The target is a cytosolic protein from Pseudomonadota, or possibly one domain of it.

Target sequence: MKVFLLFSGSGTMVVMTDRSQVDDQSFLAVLASKGVEKFVAYEIPVPLARERYGHHFEKAEQELSADRPLRVLDYNGERAMRLFRFAELGAVVMHEPEGYTEQKSF

Starting minibinder sequence: RERKEDGVPRTRRDKRRLQELHRELSALIRLYVLDPEEISDEEYDRRADEIIDEVLDVGGEEAVNKFLFFMAEDAAEILRERRRRERRQ

This is the structural model for those sequences.
Amino acid sequence: MKVFLLFSGSGTMVVMTDRSQVDDQSFLAVLASKGVEKFVAYEIPVPLARERYGHHFEKAEQELSADRPLRVLDYNGERAMRLFRFAELGAVVMHEPEGYTEQKSF
Amino acid sequence: RERKEDGVPRTRRDKRRLQELHRELSALIRLYVLDPEEISDEEYDRRADEIIDEVLDVGGEEAVNKFLFFMAEDAAEILRERRRRERRQ
């Protein structure tokens, strides 16, 4: 089970996933259904996410299953940025759909 | 929201200001990640909040979303730099 702070043009959120039960296509399809195509995801250490989300984390963890491999812990990106600092985060996963590199600045 | 301000967050002046704010927050994150003894968590939070609030004033929630995304790309490189420094130790 992994937790990510996920940034996209559609917004920032915290997601929980059963990485061993989800192939890349299934994971990407769930994100695409939420409007997320290009993203940067920072792994949040599980003990840290458990500490910061408390009961909500435990409830989401119990709701993960083979047919529900992704749960959103937090849809509020500004709040998530306050709960986690970049110095505390781990591995970075970057995904860019083919042909997405249209805009690199404001 | 008024018709002009709601529909035009991206004048040349606004774009320049957003680019300046992007550089400012990237520098703040760099300080926080690479030199954490030089800034407290509270001061980092306060300065970051001020920057994000101005991004919201200049370009609305759309600008904030793009801002955070560009910032996440910059922060990834800063974290890679920190790991390089740690490997040299």
């Amino acid at each position: 089970m992994k937790v990510f702070l996920l940034f996209s043009g559609s917004g920032t959120m915290v997601v929980m996933t059963d990485r061993s039960q989800v192939d890349d296509q299934s994971f990407l399809a769930v994100l695409a259904s939420k409007g997320v195509e290009k993203f940067v995801a920072y792994e949040i250490p599980v003990p840290l996410a458990r500490e910061r989300y408390g009961h909500h984390f435990e409830k989401a963890e119990q709701e993960l299953s083979a047919d529900r491999p992704l749960r959103v812990l937090d849809y509020n990106g500004e709040r998530a940025m306050r709960l986690f600092r970049f110095a505390e985060l781990g591995a970075v996963v970057m995904h860019e759909p083919e042909g997405y590199t249209e805009q690199k600045s404001f | 929201r008024e018709r002009k301000e709601d529909g035009v967050p991206r004048t040349r002046r606004d774009k320049r200001r957003l680019q300046e704010l992007h550089r400012e927050l990237s520098a703040l994150i760099r300080l926080y990640v690479l030199d954490p003894e030089e800034i407290s968590d509270e001061e980092y939070d306060r300065r970051a909040d001020e920057i994000i609030d101005e991004v919201l004033d200049v370009g609305g929630e759309e600008a904030v979303n793009k801002f955070l995304f560009f910032m996440a790309e910059d922060a990834a490189e800063i974290l890679r730099e920190r790991r390089r420094r740690e490997r040299r130790q």

Every structure and binding outcome described here comes from computational prediction rather than measurement.

## Mutant 1: Arg82→Val

The binder substitution Arg82→Val, in helix 3, is predicted to be tolerated. Arginine only grazes target Ala87, and the shorter valine makes no lasting contact, so there seems little to lose here. Although binder Glu73 gains a salt bridge to target Lys104, the starting design remains the incumbent, the best design so far.

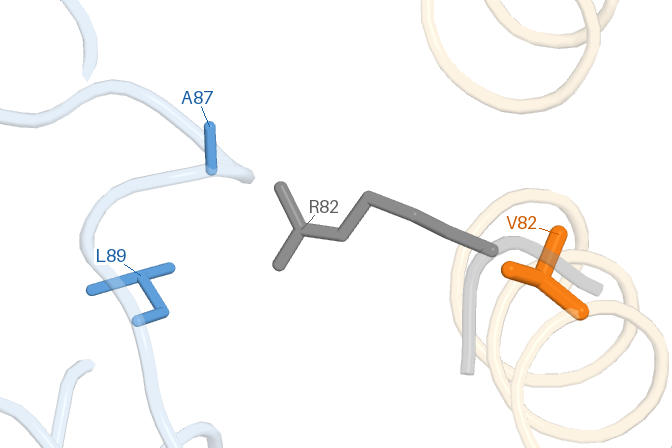
Arg82→Val near target Ala87 and Leu89, with the old side chain gray, the new one orange and target residues blue. In every panel, a dashed line is a polar contact in that particular model; the text counts only contacts that most of the models share.

## Mutant 2: Gln19→Arg and Leu68→Met

With Gln19→Arg in helix 1 and Leu68→Met in helix 3, predicted affinity is about the same. Glutamine brushes target Ser105 and Phe106, whereas arginine lies against Phe106 and hydrogen-bonds to its backbone. Methionine keeps leucine's contact with target Phe7 and also reaches Met81. These extra contacts bring no net benefit, and neither substitution is kept.

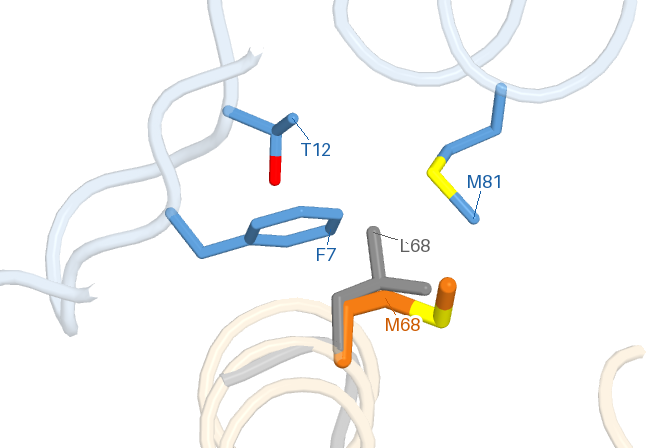
Leu68→Met beside target Phe7, Thr12 and Met81.

## Mutant 3: Val64→Asn and Ala72→Leu

Combining Val64→Asn and Ala72→Leu in helix 3 is predicted to be severely damaging. In the incumbent, Val64 skims target Glu78, while Ala72 nestles against target Phe7 and Val40 and forms a backbone hydrogen bond with Tyr42. The mutant cannot be placed reliably on the target. Leucine may crowd the alanine's site, or polar asparagine may suit position 64 poorly, but the effects cannot be separated.

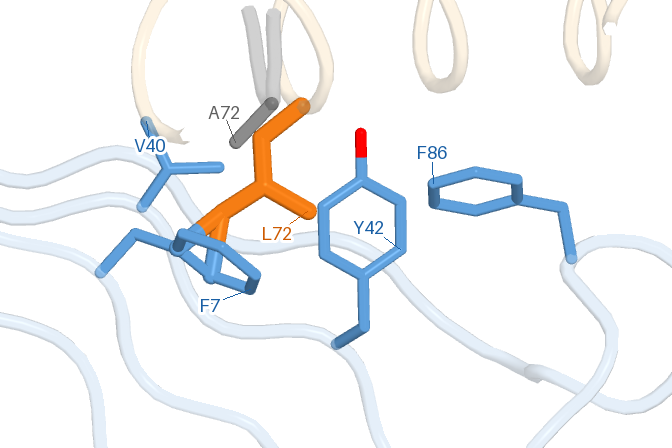
Ala72→Leu among target Phe7, Val40, Tyr42 and Phe86.

## Mutant 4: Asp41→Tyr and Ala72→Trp

Asp41→Tyr in helix 2, paired with Ala72→Trp, is expected to hurt. Tyrosine cannot reproduce the aspartate's salt bridge to target Arg85, and tryptophan needs far more room than alanine beside target Phe7 and Val40. Either could be responsible; the mutant's binding geometry is too uncertain to tell. The incumbent stands.

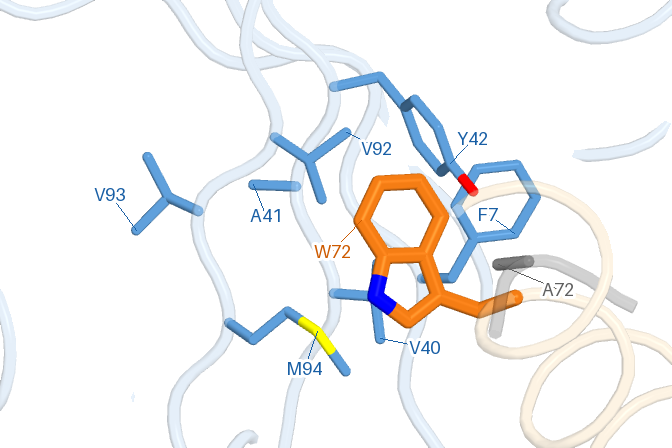
Ala72→Trp, overlaid on the earlier design's pose, near target Phe7, Val40, Tyr42 and Val92.

## Mutant 5: Leu68→Met

On its own, Leu68→Met is predicted to be tolerated. Methionine again touches target Met81 as well as Phe7, while binder Ala76 loses its contact with target Val92. The two hydrophobic side chains are similar in size and appear interchangeable here, so leucine stays.

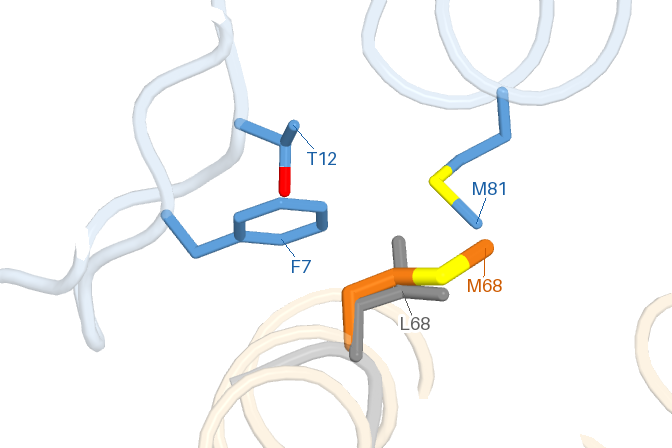
Leu68→Met with target Phe7, Thr12 and Met81.

## Mutant 6: Asn65→Ser

Asn65→Ser, in helix 3, is predicted to diminish binding. Asparagine only lightly touches the target loop from Ser8 to Gly11, and the mutant has no dependable bound arrangement, so the contacts explain little. One possibility is that serine is too short to offer this loop the hydrogen bonds an amide could. Asparagine is retained.

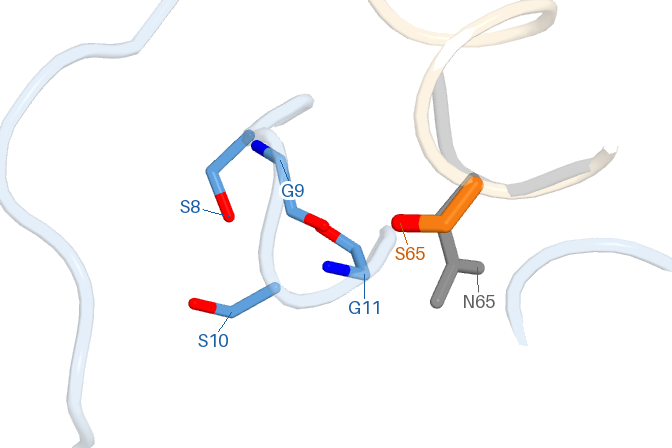
Asn65→Ser, overlaid on the earlier design's pose, beside target Ser8, Gly9, Ser10 and Gly11.

## Mutant 7: Asp49→Glu

Predicted affinity is essentially unchanged by Asp49→Glu in helix 2. Both acids form a salt bridge with target Arg82, suggesting that this pairing can absorb an extra methylene group. Elsewhere, binder Glu73 pairs with target Lys104, while binder Asp53 approaches the like-charged target Glu78. The substitution is not carried forward.

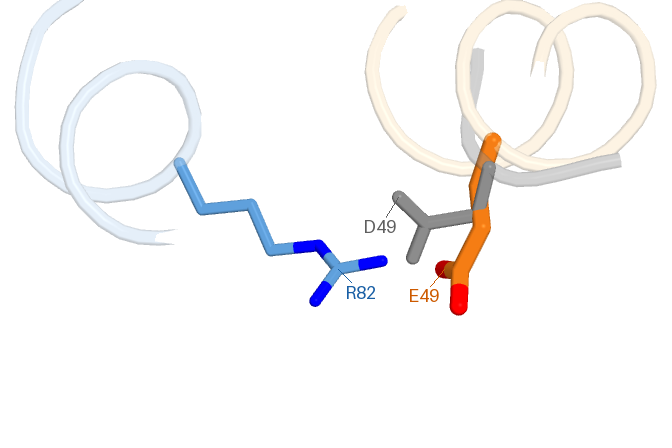
Asp49→Glu opposite target Arg82.

## Mutant 8: Phe70→Trp and Ala75→Trp

The helix 3 pair Phe70→Trp and Ala75→Trp is expected neither to help nor to hurt. Phe70 spans target Lys104, Ser105 and Phe106, but tryptophan holds only Lys104. Trp75 meets target Phe86, as alanine does. Binder Lys15, Tyr32 and Leu79 also lose contacts, so the larger rings do not yield a broader interface. The incumbent is unchanged.

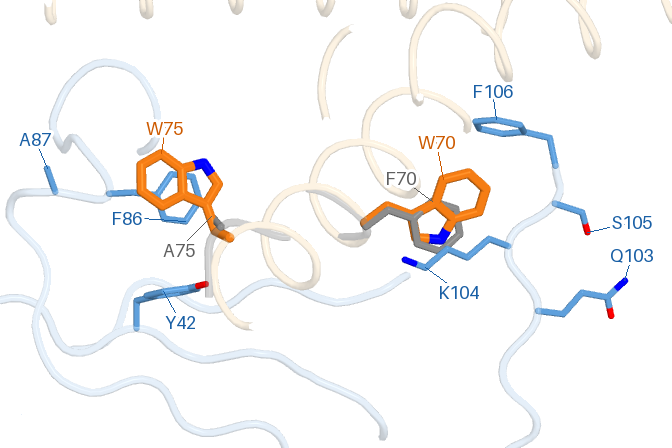
Phe70→Trp and Ala75→Trp with target Tyr42, Phe86, Ala87 and Gln103 through Phe106.

## Mutant 9: Gln19→Asn and Val64→Leu

Together, Gln19→Asn and Val64→Leu are predicted to boost binding greatly. Asn19 turns a glancing contact into packing against target Phe106, with a hydrogen bond to its backbone. Leu64, longer than valine, settles against target Glu78, presumably along the nonpolar part of that side chain. Binder Leu56 joins it there, and binder Tyr32 reaches target Ala87.

Arg19 makes similar contacts in mutant 2 without a net gain, which hints at a role for Leu64, but neither substitution is tested alone. Both enter the new incumbent.

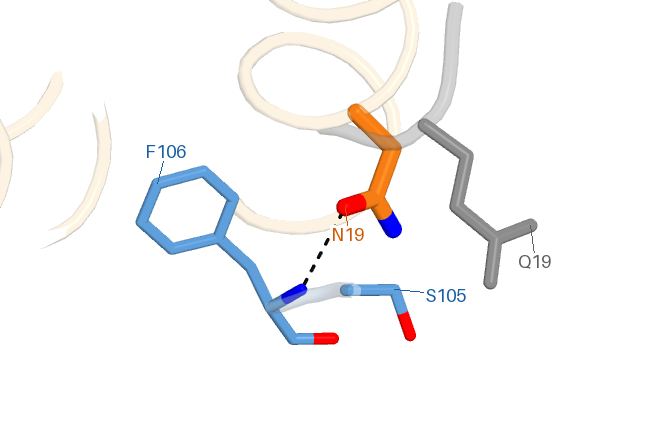
Gln19→Asn beside target Ser105 and Phe106.

## Mutant 10: Glu73→Leu

Predicted affinity is higher with Glu73→Leu in helix 3. Glutamate forms a salt bridge with target Lys38 but also lies near the negative Glu102. Leucine instead rests against target Val40 and Lys104, so relief of repulsion and added nonpolar contact probably outweigh the lost bridge. Binder Asn65 gains hydrogen bonds to target Thr12 and the Ser10 backbone, while binder Met71 loses its packing against target Phe7, Met81 and Phe86. This mutant becomes the incumbent.

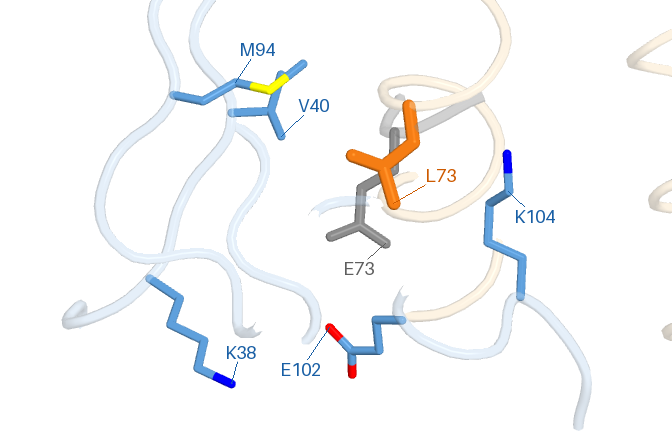
Glu73→Leu among target Lys38, Val40, Met94, Glu102 and Lys104.

## Mutant 11: Ala75→Ile

Ala75→Ile is expected to hurt badly. Isoleucine adds target Tyr42 to alanine's contact with Phe86, but binder Ile29 parts from target Phe86, and binder Tyr32 from target Arg85 and Ala87. Size alone is an unlikely cause, since mutant 8 accommodates tryptophan here, albeit in another background. Branching close to the backbone may instead disturb the neighboring helix 1. Alanine stays.

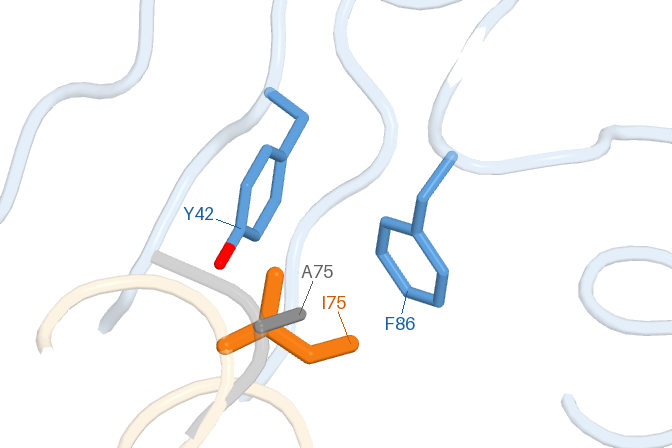
Ala75→Ile next to target Tyr42 and Phe86.

## Mutant 12: Leu64→His

With Leu64→His, predicted affinity is much lower. Leucine lies against target Glu78, whereas the more polar histidine finds no stable partner. Binder Leu56 also leaves Glu78, binder Tyr44 loses target Arg85, and binder Asn65 loses its hydrogen bond to target Thr12. This single substitution suggests that Leu64 supports packing beyond its own site, and the incumbent keeps it.

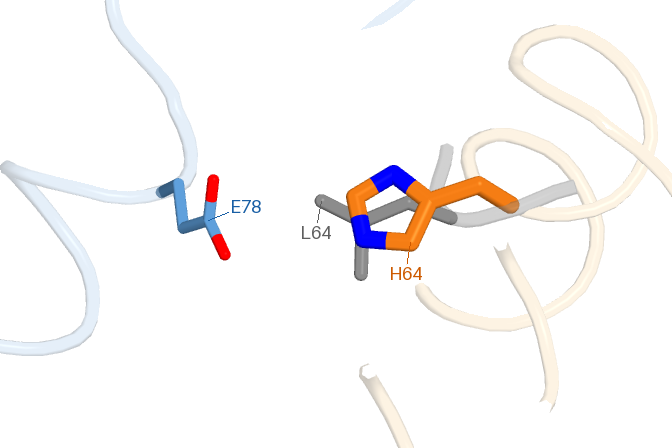
Leu64→His near target Glu78.

## Mutant 13: Asp45→Glu

Asp45→Glu, in helix 2, is predicted to be highly damaging. Both acids form a salt bridge with target Arg85, and although binder Asn65 loses its hydrogen bond to target Thr12, the contacts do not readily explain so large an effect. The bridge may need aspartate's shorter reach. An exchange accepted at binder position 49 is thus rejected one helical turn away.

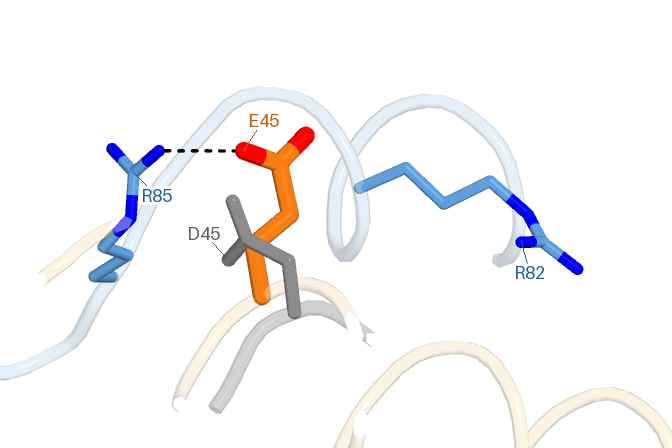
Asp45→Glu with target Arg82 and Arg85.

## Mutant 14: Glu62→Val and Leu64→Tyr

Introducing Glu62→Val and Leu64→Tyr into helix 3 is predicted to diminish binding. Neither residue at position 62 consistently engages the target. Tyr64 merely skims target Gly77 and Glu78, and binder Tyr32, Tyr44 and Leu56 lose contacts. The resemblance to mutant 12 suggests that a flat ring replaces leucine poorly, though Val62 may contribute. Both substitutions are dropped.

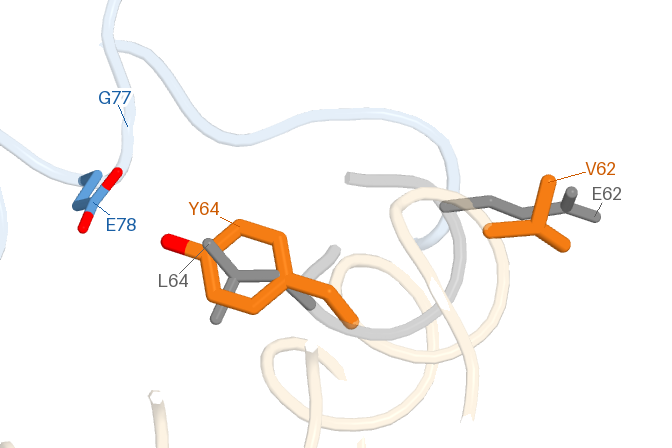
Leu64→Tyr and Glu62→Val with target Gly77 and Glu78.

## Mutant 15: Tyr44→Arg

Predicted affinity is far lower after Tyr44→Arg in helix 2. Tyrosine lies against target Arg85, which the new arginine hardly touches. Arg85 gains a salt bridge to binder Asp49 but loses its bridge to binder Asp41 and its contact with binder Tyr32. A second positive charge plausibly repels Arg85 and disrupts its aromatic and acidic surroundings. Tyrosine is retained.

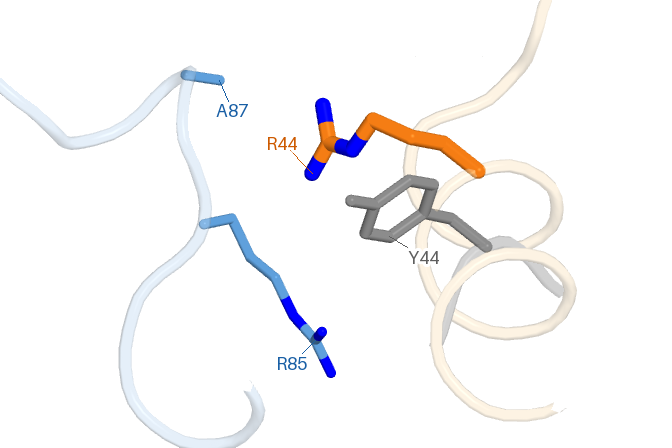
Tyr44→Arg beside target Arg85 and Ala87.

## Mutant 16: Asp74→Leu and Arg82→Tyr

Asp74→Leu with Arg82→Tyr, both in helix 3, is expected to hurt substantially. The aspartate's salt bridge to target Lys104 disappears, and neither new side chain holds on to the target. Binder Asn65, Lys66 and Leu68 also lose interactions around target Gly9 and Thr12. Because binder position 82 accepts valine in mutant 1, losing Asp74 is the likelier cause, although tyrosine could behave differently. Neither substitution is kept.

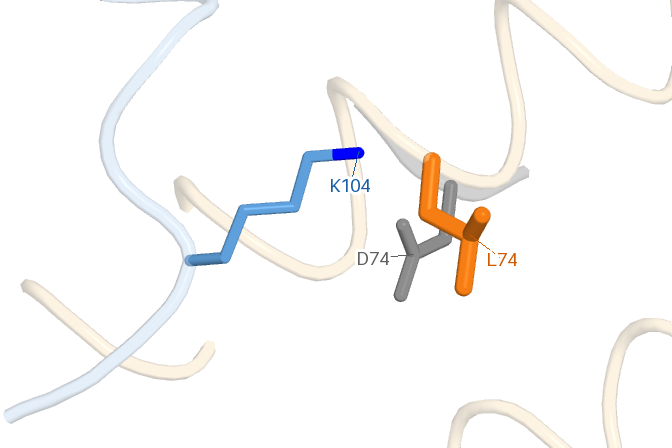
Asp74→Leu near target Lys104.

## Mutant 17: Met71→Ile

Met71→Ile, in helix 3, is predicted to be advantageous. The incumbent's methionine only brushes target Phe86, whereas isoleucine sits against it, and binder Ile52 gains contact with target Met81. Methionine's contacts come and go across the preceding mutants, so a less flexible hydrophobic side chain may hold this patch more steadily. The mutant becomes the incumbent.

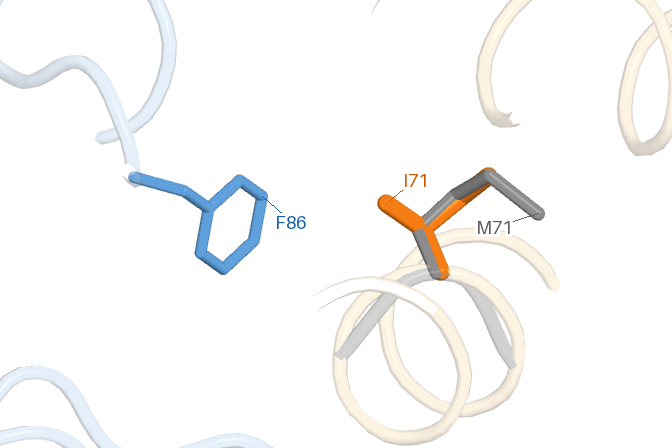
Met71→Ile beside target Phe86.

## Mutant 18: Glu62→Asp

Glu62→Asp is predicted to be tolerated. Either acid just grazes target Gly9, consistent with a peripheral position where a small change in length matters little. The incumbent stands.

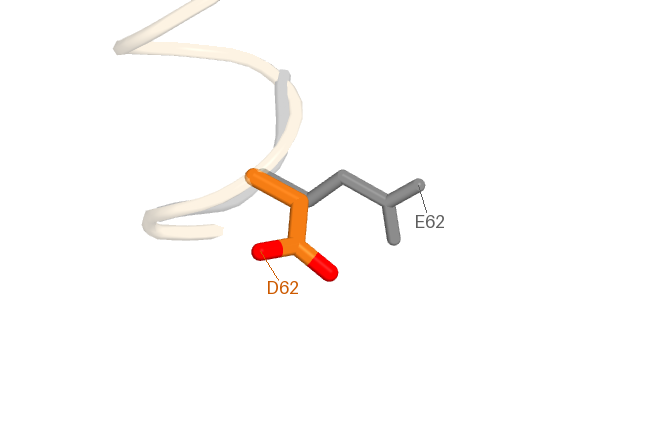
Glu62→Asp, with no target residue close enough to be drawn.

## What the predictions favor

The best design overall is mutant 17, which carries Gln19→Asn, Val64→Leu, Met71→Ile and Glu73→Leu. Its predicted affinity is much higher than that of the starting design, and its interface is modelled with confidence.

Final sequence: RERKEDGVPRTRRDKRRLNELHRELSALIRLYVLDPEEISDEEYDRRADEIIDEVLDVGGEEALNKFLFFIALDAAEILRERRRRERRQ

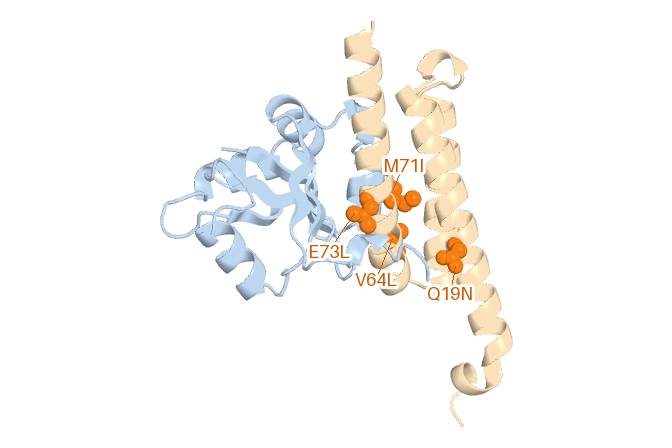
The final complex, with the target pale blue, the binder pale orange and side chains that differ from the start as orange spheres.

The predictions favor a largely hydrophobic face on binder helix 3: Leu64 against target Glu78, Ile71 against target Phe86, and Leu73 against target Val40 and Lys104. Binder Phe69 and either leucine or methionine at position 68 cover target Phe7, with small alanines at 72, 75 and 76. Polar contacts border this face, with binder Asn65 bonding to target Thr12 and binder Asp74 pairing with target Lys104. Binder Asn19 and Phe70 help hold the target's terminal Phe106.

On helix 2, the favored pattern is acidic and aromatic. Asp41, Tyr44 and Asp45 surround target Arg85, and either acid at position 49 meets target Arg82.

In the binder, the predictions argue against rings at 64, arginine at 44, glutamate at 45, serine at 65 and isoleucine at 75. Enlarging Ala72 or removing the acids at 41 and 74 also looks unfavorable, though that evidence comes only from paired substitutions.